The target is alkylhydroperoxidase from Pseudomonadota.

Target sequence: MTPRMTDHFKRIGSAFNGLVTFETELRKGPLDHALLHLIKLRASQINGCAFCIQMHVAEALKDGESHLRLHMVAAWRDSSLFTVRERAALAWTEALTTVAAAHPTDADWDDVSAVFTADELAFLTFAIGGINLWNRTQIAFAVAHGLDLPAERPHAA

Starting binder sequence: DDEDIEDFFKEMLENPGLKEELLDFLIDNGSSELMDIFLSVLFDDYDEEFAYEFLAKLIRKLI

In silico complex, binder last:
């Protein structure tokens, strides 16, 4: 896999600084990091961003997430492994990741707003927008995903 | 001053053992003029392939 561009962050100049600020301020917000890992993984699966999938799996594992829950994220509706709060966030993530096919309904909004405070819901919504931005740019530039996860060894395959 | 900060970034970039510390520093301070100076050093003093690889690791840690 050969990248299509490698200096794209330099080319956008201070707009890149804005993206860094956006992400660092979001991580200071009211949402727990375990929840953020799940929604970012789910959006990345739907958009098919290999770089983002690998990274969010690695970061979730580093923070103590289980391998089983990470595998089950793609099937969260059929799984008993997710809390009411996690299920609401995942549903909202899917609705906002597939907006071109269908806009979120009033029922979608009612479900998520029943679980999250106004501040939390604003942060959740912008975090979903943020991961979708990164999915798109990583895919667009064909950014290579690496195998440099902690304590791993390359295999001969 | 800017020259001292530039020297700091060059020292960190040229020491592979300090990569994680540099990534953490940039994430904690990326909302400031420090990021502008860092990007200038990275793209002015190092080749494109090095800069690309470093930024990819920064993005992996940031998002």
């Amino acid at each position: 896999m050969t990248p299509r561009m490698t200096d794209h962050f330099k080319r956008i100049g201070s707009a890149f600084n804005g993206l860094v600020t956006f992400e660092t301020e979001l991580r200071k917000g009211p949402l727990d990091h375990a929840l953020l890992h799940l929604i970012k993984l789910r959006a990345s699966q739907i958009n098919g961003c290999a770089f983002c999938i690998q990274m969010h799996v690695a970061e979730a594992l580093k923070d103590g997430e289980s391998h089983l829950r990470l595998h089950m994220v793609a099937a969260w509706r059929d799984s008993s492994l997710f809390t009411v709060r996690e299920r609401a966030a995942l549903a909202w993530t899917e609705a906002l990741t597939t907006v071109a096919a269908a806009h979120p309904t009033d029922a979608d909004w009612d479900d998520v707003s029943a679980v999250f405070t106004a501040d939390e819901l604003a942060f959740l919504t912008f975090a979903i927008g943020g991961i979708n931005l990164w999915n798109r740019t990583q895919i667009a530039f064909a950014v290579a995903h690496g195998l440099d996860l902690p304590a791993e060894r390359p295999h001969a395959a | 001053d800017d020259e001292d900060i530039e020297d700091f970034f060059k020292e960190m970039l040229e020491n592979p053992g300090l990569k994680e510390e540099l990534l953490d520093f940039l994430i904690d301070n990326g909302s400031s003029e420090l990021m502008d100076i860092f990007l200038s050093v990275l793209f002015d003093d190092y080749d494109e392939e090095f800069a690309y690889e470093f930024l990819a690791k920064l993005i992996r840690k940031l998002i």

All structures and outcomes described here were computed with a structural model and, however plausible, have not been checked by experiment.

The first step combined Ile27Glu and Leu62Ala. In the binder, Ile27 of helix 2 only grazed target Thr24 and Arg27, while Leu62, at the end of helix 4, lay against target Val20 and Glu23 and made a backbone hydrogen bond to Arg27. The pair was predicted to diminish binding severely and was discarded. The model could no longer place the binder reliably. Alanine probably left too little side chain to cover Val20, although the new charge at position 27 may also have contributed.

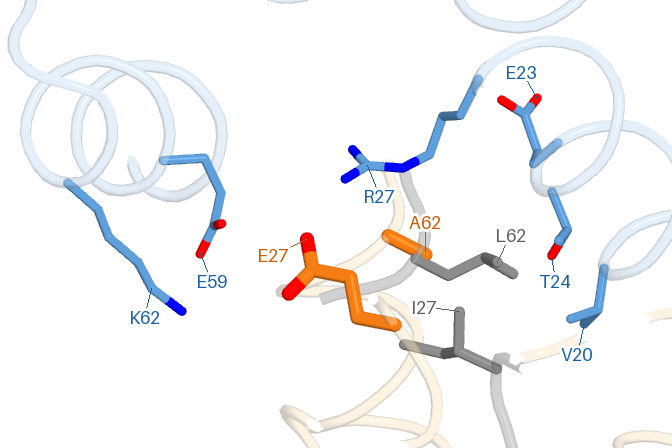
Leu62Ala and Ile27Glu near target Val20, Glu23, Thr24 and Arg27, with old side chains in gray, new ones in orange and target residues in blue. Dashes in these pictures mark polar contacts in a single prediction; a bond that most other predictions lack is treated as absent in the text.

Step 2 made the edit Ser32Phe, at a binder loop residue with no lasting target contact. The modelled interaction stayed about as strong, and the parent sequence was kept. The new ring rested on target Ser14, Asn17 and Gly18, and its backbone hydrogen-bonded to Thr21. This small, rather polar patch may offer an aromatic group little to bury.

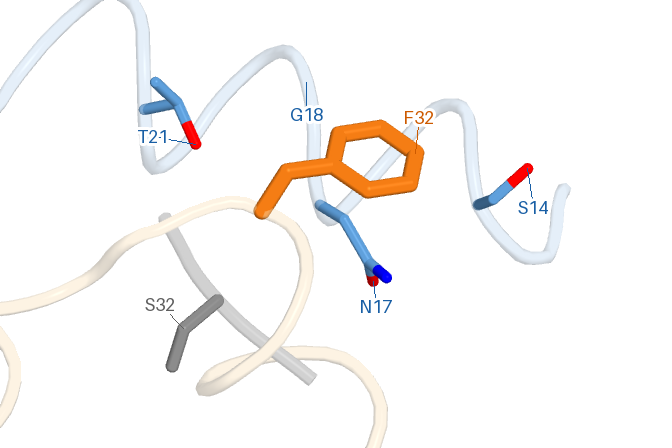
Ser32Phe beside target Ser14, Asn17, Gly18 and Thr21.

In step 3, Lys57His replaced a helix 4 lysine that leaned on target Asp148 and formed a salt bridge with it. The variant performed on a par with the parent sequence in silico and was not retained. Histidine only brushed Asp148, which suggested that the salt bridge had been worth little, as is common for ion pairs exposed to water.

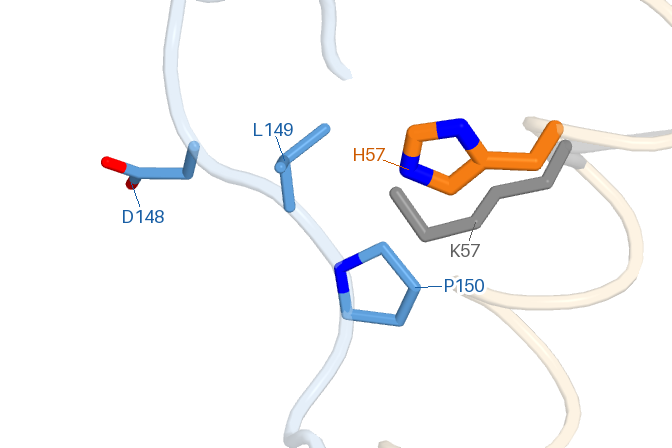
Lys57His with target Asp148, Leu149 and Pro150.

Step 4 introduced Ala56Leu in helix 4, where the alanine touched target Phe51. This edit was predicted to boost binding, and the variant became the parent sequence. Leucine kept the contact with Phe51 and also reached target Phe9 and Val143, probably filling a hydrophobic space that a methyl group had left open. Nearby, binder Phe43 gained a contact with Phe9, while binder Glu48 lost its hydrogen bond to target Thr6.

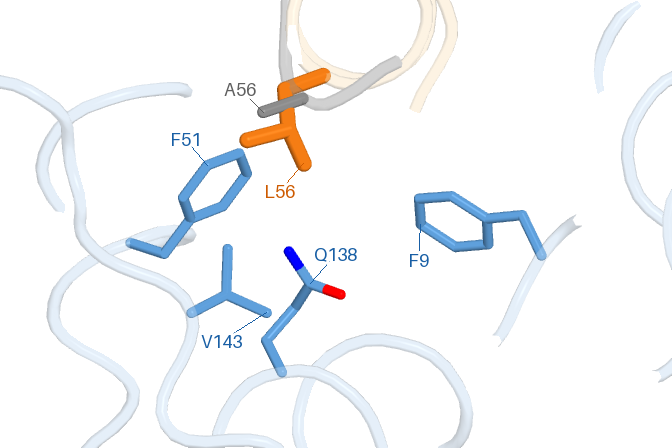
Ala56Leu among target Phe9, Phe51, Gln138 and Val143.

Step 5 paired Arg60Gln with Leu62Ile. Binder Arg60 lay against target Met55, and Leu62 now covered target Val20, Glu23 and Thr24. No appreciable change in binding was predicted, so neither edit was kept. Glutamine preserved the Met55 contact and added a hydrogen bond to target Glu59, while isoleucine covered the same residues as leucine. Both positions seemed to tolerate replacements that maintained their packing.

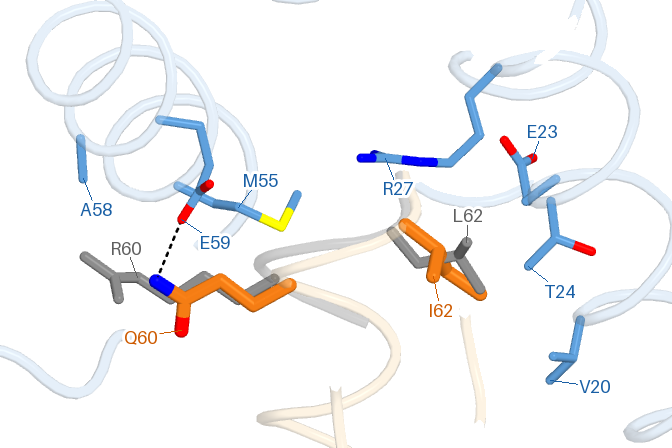
Leu62Ile and Arg60Gln with target Val20, Glu23, Thr24, Met55 and Glu59.

Phe43Gln and Tyr52Glu followed in step 6. Binder Phe43, in helix 3, sat against target Phe9 and Lys10, and Tyr52, in helix 4, against target Thr6 and Phe9. The variant was expected to be a far weaker binder and was dropped. No dependable binding arrangement emerged. Exchanging both rings for polar groups probably stripped the hydrophobic cover from Phe9, although the share of each edit could not be separated.

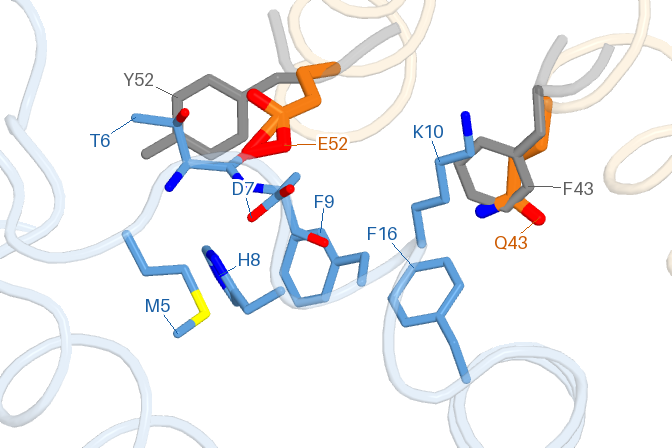
Tyr52Glu and Phe43Gln near target Thr6, Asp7, Phe9 and Lys10.

Step 7 tested Ile27Val, shortening a binder side chain that by now rested on target Arg27. The modelled interaction was essentially unchanged, and the parent sequence stood. Valine made the same contact, so the extra carbon of isoleucine appeared dispensable.

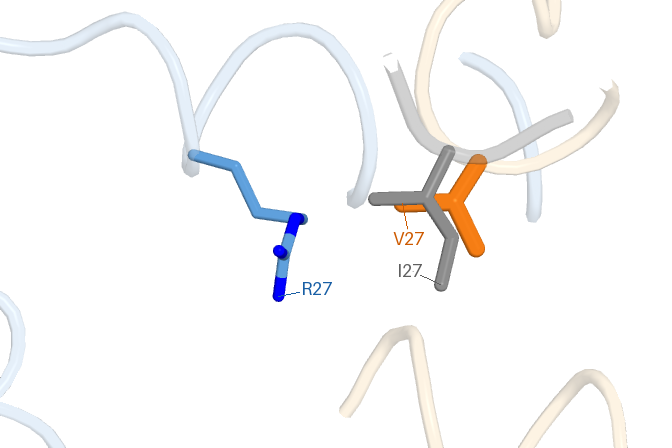
Ile27Val next to target Arg27.

In step 8, Leu56Phe was combined with Ile63Leu. Binder Leu56 lay among target Phe9, Phe51 and Val143. Ile63, the binder's C-terminal residue, contacted target Glu23, Met55 and Trp134 and made a backbone hydrogen bond to Lys40. This variant underperformed badly in silico and was set aside. Its position on the target was too uncertain for contacts to be assigned. Phenylalanine may have overfilled the space that suited leucine, or the different branching at position 63 may have fitted poorly.

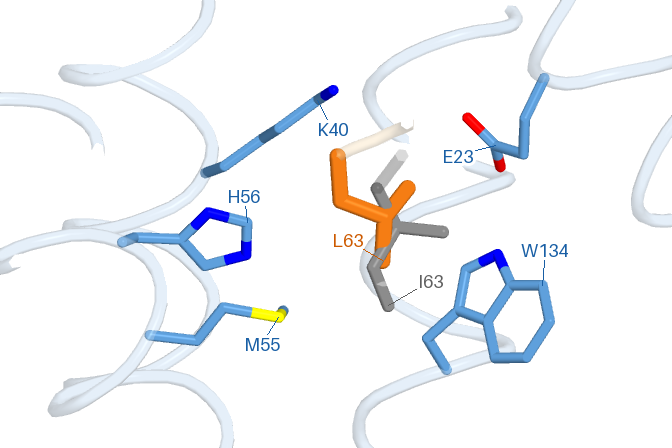
Ile63Leu with target Glu23, Lys40, Met55, His56 and Trp134.

Step 9 brought together Leu42Ile and Ile63Val. Binder Leu42, in helix 3, had no persistent target contact, whereas Ile63 still sat against target Glu23, Met55 and Trp134. The modelled interaction got stronger, and both edits entered the parent sequence. Ile42 stayed clear of the target, and Val63 kept the same contacts, including the backbone bond to target Lys40. Elsewhere, binder Glu48 regained its hydrogen bond to target Thr6, and Phe43 formed a backbone hydrogen bond with target Lys10. The binder may have seated itself a little better, but neither edit could be credited alone.

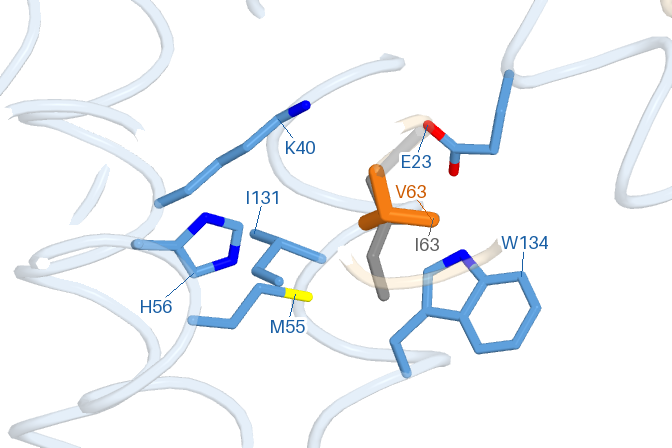
Ile63Val with target Glu23, Lys40, Met55, Ile131 and Trp134.

Asn15Asp, in step 10, altered a binder loop residue away from the interface. Predicted binding was much the same, and the edit was not adopted. Aspartate made no target contact either, so the added charge presumably just faced solvent.

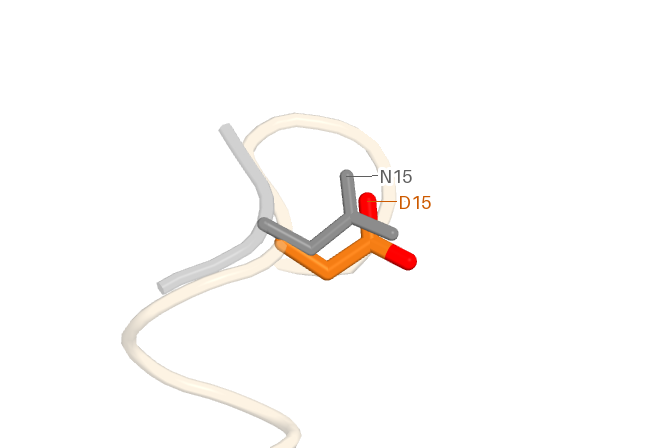
Asn15Asp, with no target residue near enough to be drawn.

Step 11 made the edits Tyr52Trp and Val63Ile. Binder Tyr52 now lay against target Pro3, Thr6 and His8, and Val63 against target Glu23, Met55 and Trp134. Together the edits were predicted to diminish binding sharply, and they were rejected. Tryptophan touched Thr6, His8, Phe9 and Val143 but not Pro3, while Ile63 matched the contacts of valine. Binder Leu56 lost touch with Phe9, Glu48 no longer leaned on Thr6, and Ser31 lost a hydrogen bond to target Glu25. The larger ring may have crowded its neighbours, although undoing the valine edit could also have carried a cost.

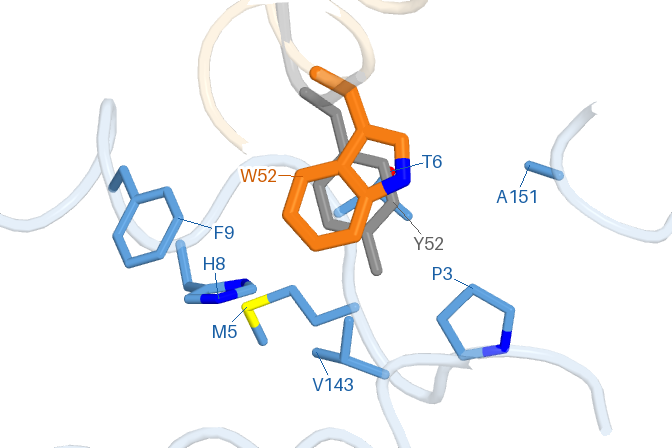
Tyr52Trp near target Pro3, Thr6, His8, Phe9 and Val143.

Step 12 joined Glu48Asn to Val63Thr. Binder Glu48, in helix 4, hydrogen-bonded to target Thr6 and touched both it and the like-charged Asp7, while Val63 held its place by target Glu23, Met55 and Trp134. The result was expected to be a weaker binder, and the parent sequence remained. Asparagine kept the hydrogen bond and removed the charge repulsion, but no longer packed against Thr6. Threonine lost the Met55 contact, and binder Arg60 parted from target Phe51 and the His145 backbone. Threonine is close to valine in shape, so its hydroxyl may have been unwelcome in this largely nonpolar site, though the shorter residue 48 was another possible cause.

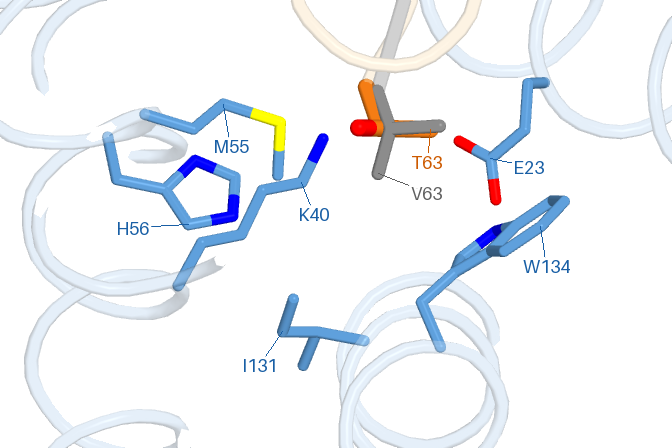
Val63Thr with target Glu23, Lys40, Met55, Ile131 and Trp134.

In step 13, Lys57Asp and Leu58Phe changed adjacent residues of binder helix 4, neither of which then made a regular target contact. The variant outperformed the parent sequence in silico and took its place. Asp57 remained out of contact, but Phe58 reached target Val20, and binder Leu62 recovered its backbone hydrogen bond to target Arg27. Added hydrophobic burial at Val20 was a plausible explanation, although an effect of the charge reversal could not be excluded.

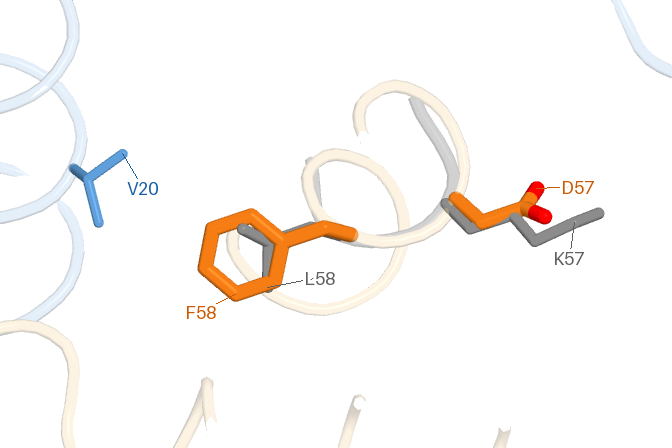
Leu58Phe and Lys57Asp, with target Val20.

Step 14 applied Ile5Tyr in binder helix 1 and Leu18Lys in a loop, both at positions that did not engage the target. The modelled interaction became neither stronger nor weaker, and the edits were left behind. The new residues also stayed off the interface, which probably accounted for the indifference.

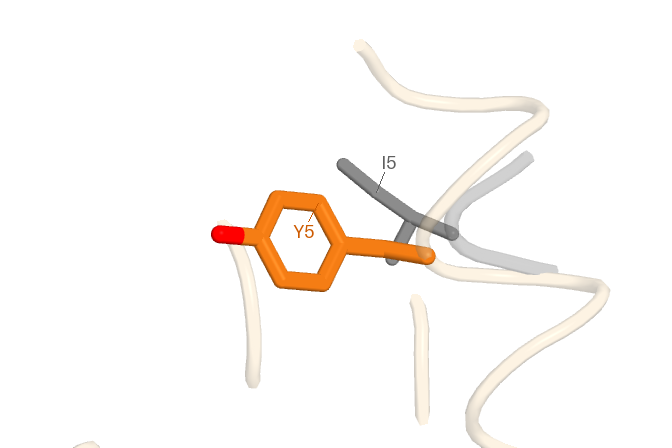
Ile5Tyr, with no target residue within drawing distance.

Step 15 revisited Ser32Phe, this time with Glu53Asn in helix 4. Neither original binder residue had a stable target contact. The combination underperformed in silico and was not carried forward. Phe32 again lay on target Ser14, Asn17 and Gly18, now with a backbone hydrogen bond to Asn17, while Asn53 touched nothing on the target. However, binder Asp36 and Leu39 lost their hold on Asn17, and Ser31 lost its bond to target Glu25. Since Ser32Phe alone had been neutral earlier, either Glu53Asn or a poorer fit of the ring in the newer parent sequence may have been responsible.

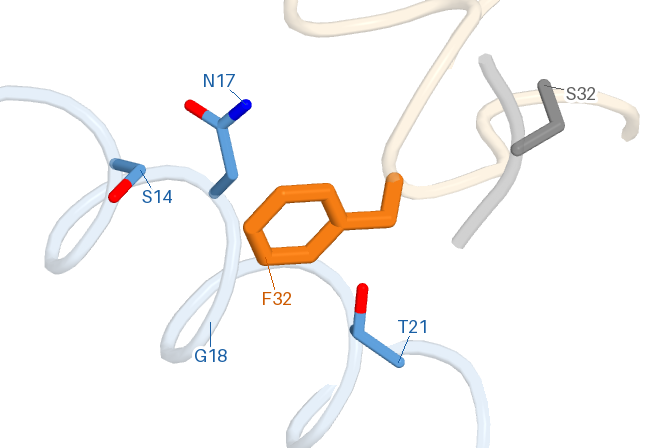
Ser32Phe by target Ser14, Asn17, Gly18 and Thr21, with the old binder superimposed on the new pose.

Gly30Ala and Ser40Lys made up step 16. Binder Gly30, in a loop, skimmed target Val20, Thr21 and Thr24, and Ser40, in helix 3, had no settled contact. The modelled interaction got weaker, so both edits were discarded. Ala30 only grazed Thr24, and the binder's new Lys40 found no partner. The hydrogen bonds from binder Ser31 to target Glu25 and from Phe43 to target Lys10 disappeared, though Ser32 gained a backbone bond to target Asn17. The loop may have needed the flexibility of glycine, but the contacts did not establish the cause.

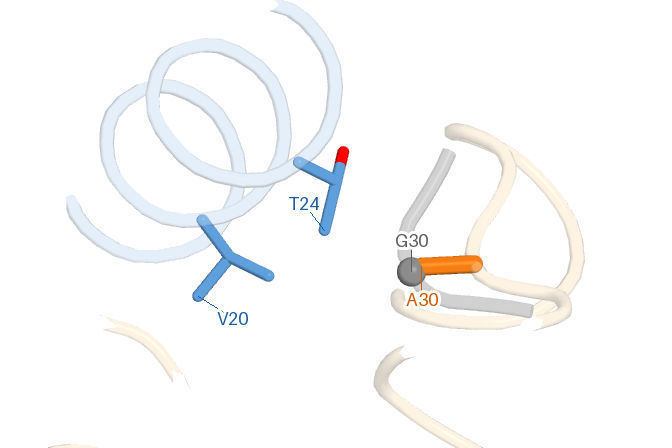
Gly30Ala near target Val20 and Thr24.

The best design overall was the parent sequence from step 13, carrying Leu42Ile, Ala56Leu, Lys57Asp, Leu58Phe and Ile63Val. Its interface was modelled with confidence, and it was expected to be a much stronger binder than the starting design.

Final binder sequence: DDEDIEDFFKEMLENPGLKEELLDFLIDNGSSELMDIFLSVIFDDYDEEFAYEFLLDFIRKLV

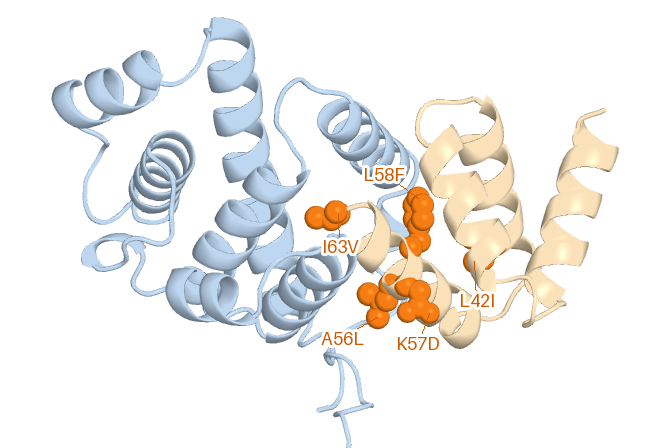
The whole final complex, with the target in pale blue, the binder in pale orange and the side chains that differ from the start as orange spheres.

For this target, the predictions favored well-fitted hydrophobic side chains on binder helices 3 and 4. Binder Leu39, Phe43, Leu55, Leu56 and Ile59 covered target Phe9 and Phe16, with Tyr52 alongside on Pro3, Thr6 and His8. Leucine at position 56, reaching target Phe51 and Val143, was the only edit predicted to help on its own. Binder Met35, Phe58 and a leucine or isoleucine at position 62 covered target Val20, and a small, branched, nonpolar Val63 suited the site at target Met55 and Trp134. Around this core, binder Ser31, Asp36 and Glu48 hydrogen-bonded to target Glu25, Asn17 and Thr6, and the backbone of the binder's C-terminal residues bonded to target Arg27 and Lys40. The salt bridge to target Asp148 appeared unnecessary.

The predictions disfavored polar replacements for the binder's rings at 43 and 52, larger rings at 52 and 56, alanine at 30 or 62, glutamate at 27, and leucine or threonine at 63. Each of these was tested alongside a second edit, so they are best treated as cautions and not as isolated effects.